Reading an antibody interface on a monooxygenase reductase

The target is the reductase component of 3-hydroxy-9,10-secoandrosta-1,3,5(10)-triene-9,17-dione monooxygenase from Actinomycetes. The site spans loops, strands and a few helical residues, mixing hydrophobic and charged side chains.

Target sequence: MGNTIALADDAARRYLVRNSVSTTETERFVDPHHLRTVLAQWATGVVVVTTTRPDREPHGMTASSFTGVALTPPLVSVCLLSSGTTCREIRRNGVFAVNVLGHDHEQIGRRFAESDRAADRFALGDWDAATTGAPVLTDAVAWLDCLVTACHTAGDHTIVLGSVQDAATPRPAAPLIYHDRTFHEGTAR

Starting antibody Fv: VH: EVQLVQSGAEVKKPGSSVKVSCKASGGTFSNYTISWVRQAPGQGLEWMGAIFLILDRTNYAQKFQGRVTITADESTSTAYMELSSLRSEDTAVYYCARYLRSRFALGYWGQGTLVTVSS VL: NFMLTQPHSVSESPGKTVTISCTRSSGGKLSKNVQWYQQRPGSAPTTVIYEANKRPSGVPDRFSGSIDSSSNSASLTISGLKTEDEADYYCQSHERFSTVAIFGGGTKLTVL

Modelled complex:
């Protein structure tokens, strides 16, 4: 009955707010920390999402939110923090690439997730430009080169939808997996 | 099969402009990246610039910035290169070339257009 | 921009093998995305190697390409030389993330 929408800083205070909700005028939300813990159980591949304009500085970030959307037309999506530099540059540039990491790319995956090392990101790995100009990792398990077709703001994230202009599987390798907030090697069968 | 056919030879005076055309056939023109490369007599190849039709963007070599304009007409599948303020050292064969999937491999070349600049 | 250095000329007899080098002499690493073009007199260039070691359809397998990271160079190798291989050969590369094509100075191949 007296369900709470959110809890603040301590268990007692959260308990009291939960038990004292008198109306349903506010939306009910699961606790963000709990949600992150639950989402951590969904195993994903690891990608580096990249963008640039020709002859401009590249940008990129590690993500686990990559999804295939359709084959006809060929569509994919990623969800990126709206306030992040990579998201803003993708919206500005109209292009992006998705670079699927192999098990031996853990260092690249960590590097592109760490904001305090942004200036050194592309020094790690061998990168080239795809047709759109977006950086592709030359030894990725796969890469997809995309034009942005839509951006949809959803909470603090943006869902970026892209049409695939070109794609490749440069080498066979076990994929890098993200599960329980830890990197793992995918098992080849 | 992709073919690139260029306009005919031209003789120009110093200070004038030239516009060379490059008509593409085969494939989907709107997906092309078309580059322009010149070759002065007895000299090597020199990249001038490119148009990225899928992005509707152009990029020019710094040497030609301000003198070269690369355009395209999708309705006729034709790319154009215009070079202004011509000098005698602009005498060269001008090639259009289409990049392969990689933007760095010039897989298809036009036959070349000789532009002679003389007083 | 950087420079690509090729020998000015090379010569070899029919049936033999020739190697043409392409060296980046400035401080950056040569891209693995290196192209080779053949140009016969009076003709447009044609692509014989792309992406360091790949052949377009119709190019004989006696044309091959390689990269040597230790010498920061690419090589075009033509085995079983034929008189029709007599041409100018250009390598081409680029800076990482640049659309600017950088050509080598060209090598005149003579088949004696």

Binder residues are marked HC (heavy chain) or LC (light chain) and numbered sequentially along each chain; unmarked residues are the target's. Every complex is a computed model, and every outcome is a prediction rather than a measurement. Each mutant is compared with the baseline, the best design so far.

Q: HC L55 rests against target T132, and HC F104 against A129. What happens with HC L55->W and HC F104->Y?

A: Predicted affinity falls, so the starting design stays. The mutant cannot be placed reliably on the target. Both side chains grow, which may cause crowding, but neither can be singled out.

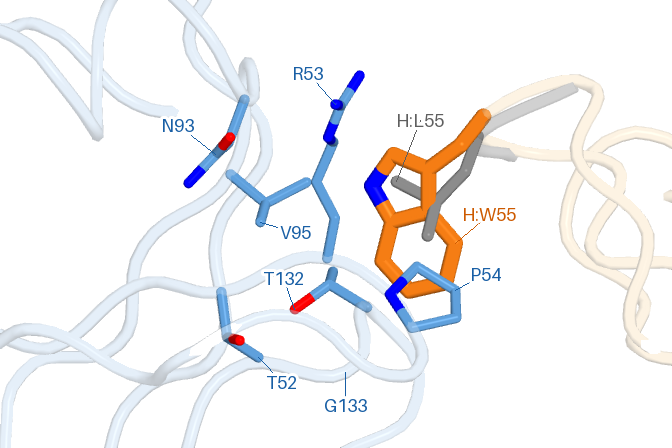
HC L55->W near target R53, N93 and T132, with the old binder overlaid on the new pose (old side chain gray, new orange, target blue). Throughout, dashed lines are the polar contacts of just the one model drawn; a bond that most other predictions lack is treated as absent in the text.

Q: HC I54 packs against target L147 and Q165, while HC R103 grazes A129 and T131. How do HC I54->P and HC R103->G fare?

A: The pair is computed to be favorable and becomes the baseline. The proline keeps L147, the glycine brushes A129, and HC F52 gains contacts with T131, T132 and L147. Smaller residues may let that aromatic ring settle closer.

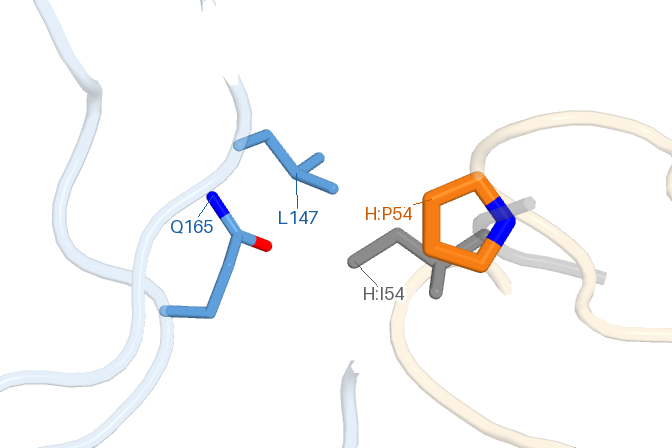
HC I54->P beside target L147 and Q165.

Q: HC N31 lightly touches target T131 and Q165; LC F97 sits against target P58, F122, W127 and P135. What about HC N31->E with LC F97->M?

A: Predicted affinity rises, and both carry forward. The glutamate has no stable contact, while methionine keeps the same hydrophobic partners. The pose shifts: HC S102 meets D166, HC F104 reaches A130, and the HC G103 backbone hydrogen-bonds to T131. HC F52 loses both threonines, and HC N59 its bond to D55. Methionine's flexibility may permit this rearrangement.

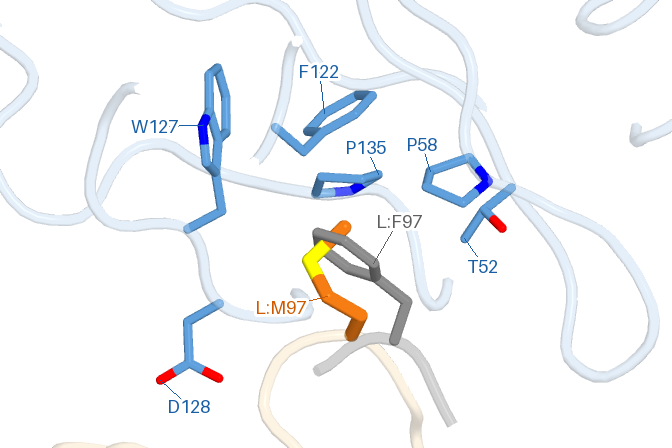
LC F97->M among target P58, F122, W127 and P135.

Q: LC R96 now forms a salt bridge with target D126, lies against D128, and hydrogen-bonds to the W127 and A129 backbones. LC S98 skims A129. What do LC R96->H and LC S98->L do?

A: They are predicted to diminish binding greatly and are dropped. No dependable pose emerges, though a shorter, mostly neutral histidine would plausibly forfeit the salt bridge.

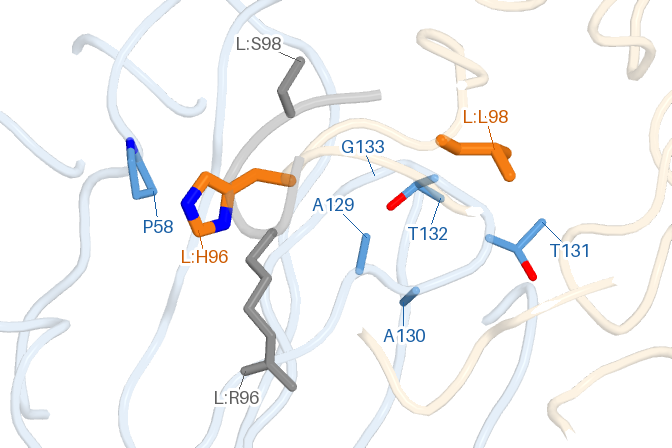
LC R96->H and LC S98->L near target P58, A129 and T131, with the old binder overlaid on the new pose.

Q: HC T58 has no consistent target partner, and HC S102 sits against D166. Where do HC T58->P and HC S102->R lead?

A: Predicted affinity rises sharply, giving a new baseline. The arginine keeps D166 and adds a hydrogen bond to the Q165 backbone, the proline just reaches target P54, and HC F52 regains T132. A long, positive donor beside an acidic residue is a likely explanation, although the proline may also help by shaping CDR-H2.

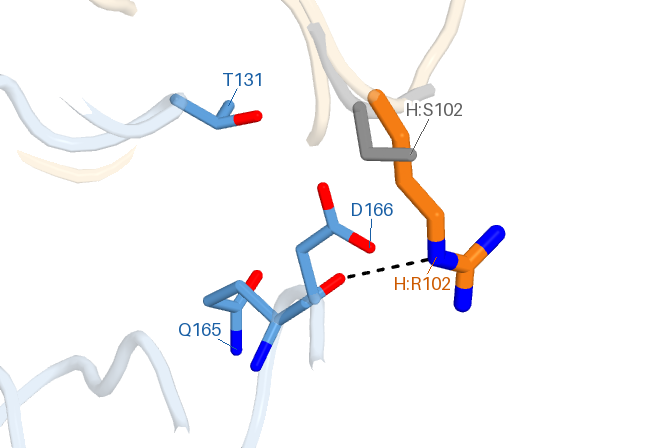
HC S102->R beside target T131, Q165 and D166.

Q: HC Y99, in CDR-H3, makes no lasting contact with the target. Does HC Y99->Q matter?

A: It is predicted to boost binding and is kept. Glutamine finds no steady partner either, so the contacts do not explain the gain.

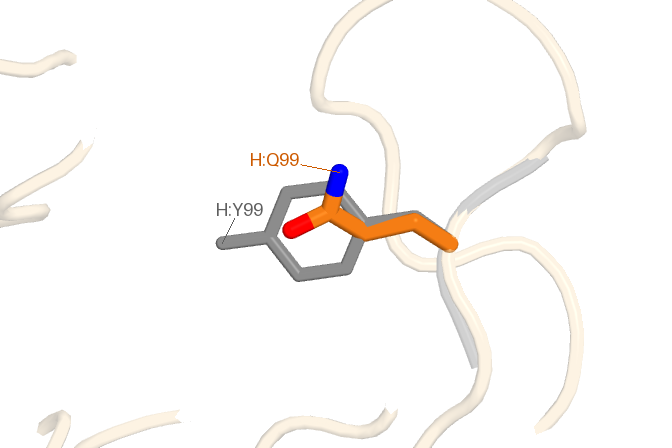
HC Y99->Q, with no target residue close enough to draw.

Q: HC R102 engages target Q165 and D166. LC R96 now pairs with both D126 and D128 and bonds to the W127 backbone. What follows from HC R102->S and LC R96->K?

A: This mutant is computed to be unfavorable, and the baseline holds. Serine keeps D166 but loses the Q165 bond, lysine retains only the D126 salt bridge, and HC F104 picks up T131. Arginine's reach and multiple donors may matter at either position.

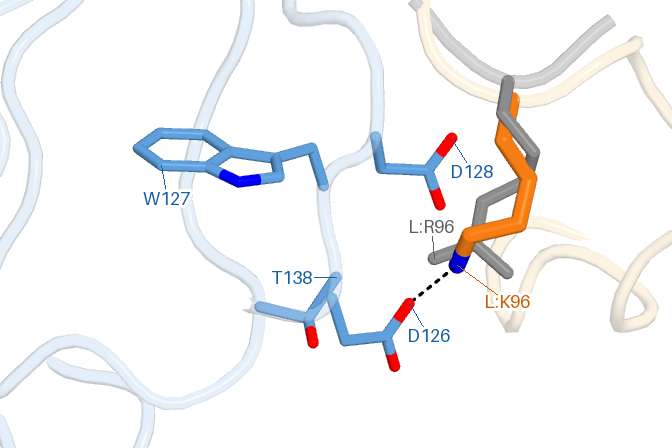
LC R96->K beside target D126, W127 and D128.

Q: HC P54 lies against target L147, and HC R102 against Q165 and D166. What if both revert, through HC P54->I and HC R102->S?

A: Predicted affinity falls steeply, so neither is kept. Isoleucine still meets L147 and serine D166, but the Q165 bond disappears and HC L55 loses L147. The previous mutant shares this serine and suffers less, hinting that proline helps position CDR-H2.

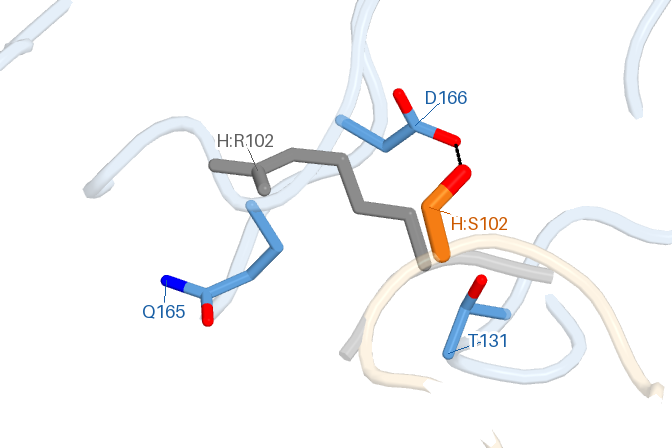
HC R102->S beside target T131, Q165 and D166.

Q: HC F52 spans target T132 and L147, while HC R101 only brushes T131. How do HC F52->I and HC R101->K compare?

A: They are computed to be strongly unfavorable and are set aside. Lysine brushes T131 as before, but isoleucine holds neither partner, making the missing ring the likelier cause.

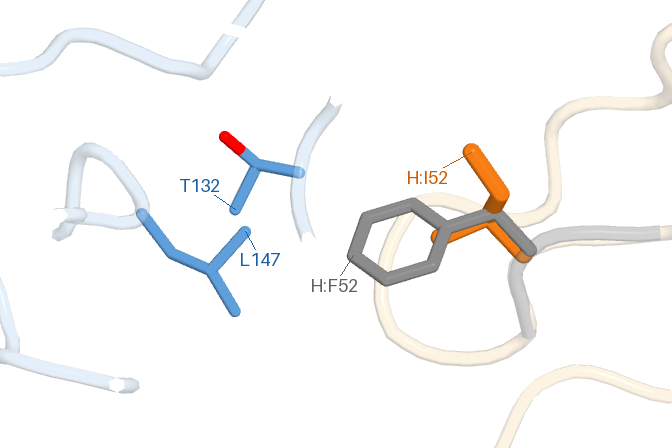
HC F52->I with target T132 and L147.

Q: HC P58 grazes target P54, and LC M97 nestles among target P58, F122, W127, D128 and P135. What comes of HC P58->L with LC M97->Q?

A: Predicted affinity falls a long way, leaving the baseline unchanged. Leucine has no stable contact, glutamine merely skims target T52 and P58, and HC F52 loses T132. A polar amide probably suits this largely hydrophobic patch poorly, though removing the proline may contribute.

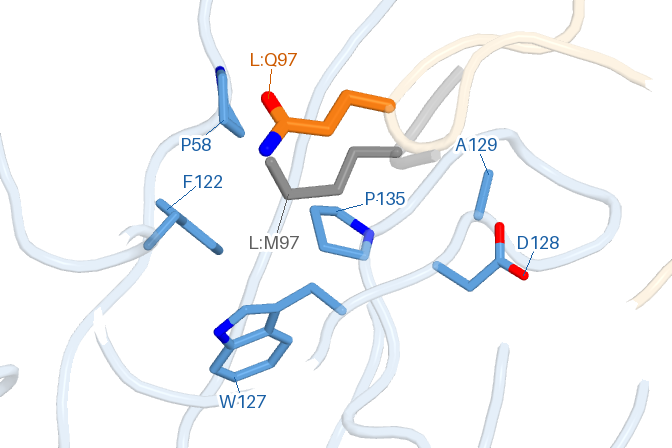
LC M97->Q with target P58, F122, W127 and P135.

Q: With HC F52 resting on target T132 and L147, what does HC F52->V do alone?

A: It is predicted to diminish binding severely, so phenylalanine stays. Valine makes no steady contact, and LC R96 loses its salt bridge to D128. Like isoleucine, valine is hydrophobic but seems too short to replace the ring.

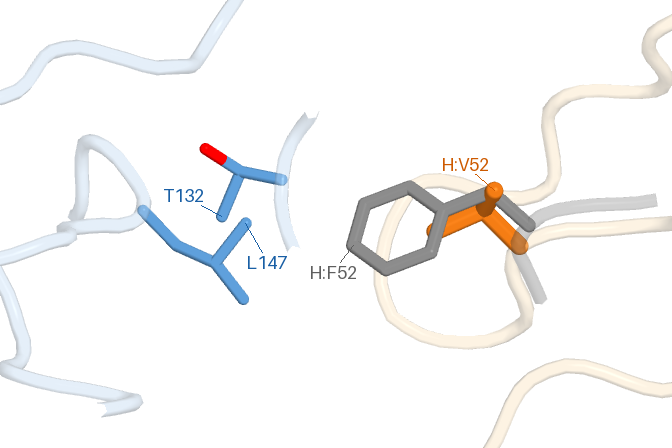
HC F52->V with target T132 and L147.

Q: HC L55 leans on target L147. What is the effect of HC L55->F?

A: The mutation is computed to be highly unfavorable and is discarded. The ring touches G94 as well as L147, but HC F52 loses T132, HC P54 loses L147, and the LC R96 salt bridge to D128 breaks. Extra bulk appears to displace other contacts, consistent with the earlier mutant carrying tryptophan here.

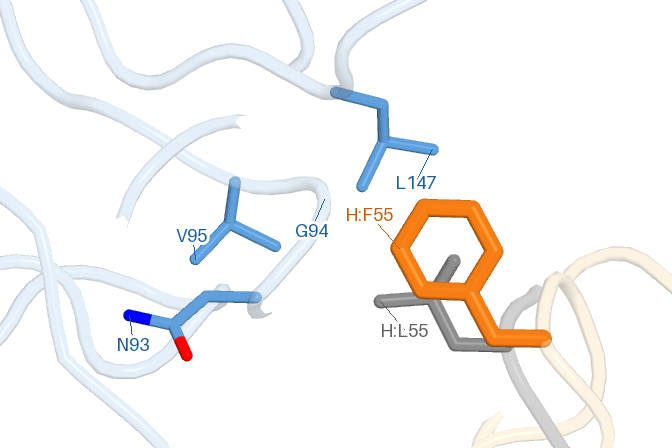
HC L55->F near target N93, G94, V95 and L147.

Q: HC R101 lightly touches target T131, and HC F104 covers A129 and A130. What about HC R101->E with HC F104->Y?

A: Predicted affinity falls sharply, and the baseline stands. Glutamate has no lasting contact, and tyrosine trades packing for a hydrogen bond to the A129 backbone. LC H94 bonds to D128, while LC R96 leaves D128 and packs against W127. The new bonds may not repay those losses, and the acidic surface may repel glutamate.

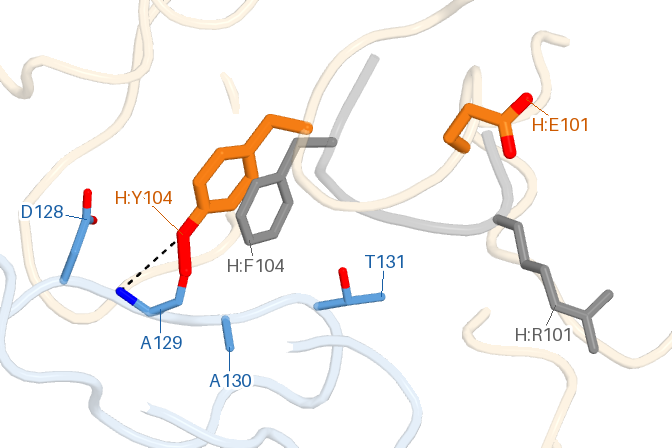
HC F104->Y and HC R101->E near target D128, A129, A130 and T131.

Q: HC R102 bonds to the target's Q165 backbone and lies along D166. How does HC R102->G fare?

A: It is predicted to diminish binding, so arginine remains. Glycine only grazes T131, Q165 and D166, and HC G103 loses its bond to T131, although HC F104 gains contact there. As with serine, the loss of reach is a likely cause.

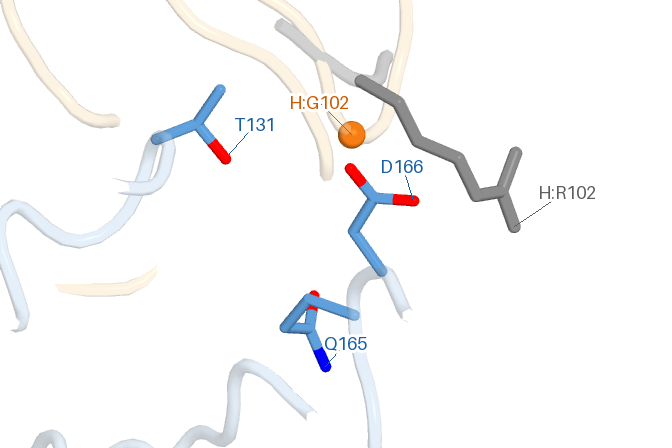
HC R102->G beside target T131, Q165 and D166.

The best design carries HC N31->E, HC I54->P, HC T58->P, HC Y99->Q, HC S102->R, HC R103->G and LC F97->M. Its predicted affinity is far above the starting design's, and its interface is modeled with confidence.

Final sequence: VH: EVQLVQSGAEVKKPGSSVKVSCKASGGTFSEYTISWVRQAPGQGLEWMGAIFLPLDRPNYAQKFQGRVTITADESTSTAYMELSSLRSEDTAVYYCARQLRRGFALGYWGQGTLVTVSS VL: NFMLTQPHSVSESPGKTVTISCTRSSGGKLSKNVQWYQQRPGSAPTTVIYEANKRPSGVPDRFSGSIDSSSNSASLTISGLKTEDEADYYCQSHERMSTVAIFGGGTKLTVL

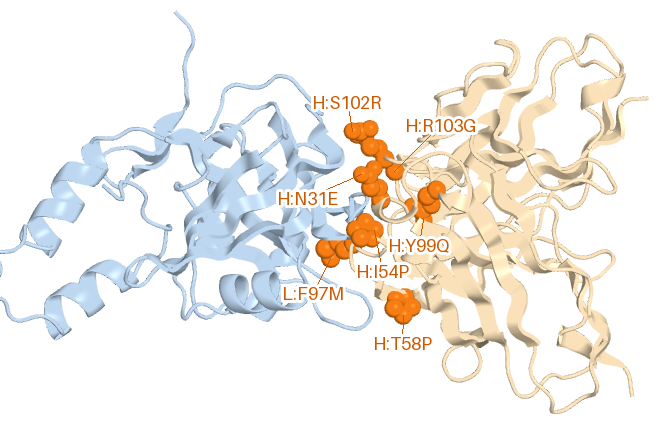
The final complex, with the target pale blue, the binder pale orange and side chains that differ from the start as orange spheres.

For this target, the predictions favor closely fitted hydrophobic residues around L147: an aromatic ring at HC 52, proline at HC 54 and leucine at HC 55. They favor a nonpolar side chain such as methionine at LC 97, against target P58, F122, W127 and P135. Arginine is preferred at HC 102, beside Q165 and D166, and at LC 96, beside D126 and D128, while HC G103 and HC F104 fit along A129 to T131. Glutamine is favored over tyrosine at HC 99 for reasons unseen. Only HC 52, 55, 99 and 102 are tested singly, so the other preferences are less certain.

The predictions argue against shrinking HC 52, enlarging HC 55, replacing the arginines at HC 102 and LC 96, or making LC 97 or HC 104 more polar. A new contact is worth little if it unseats several others.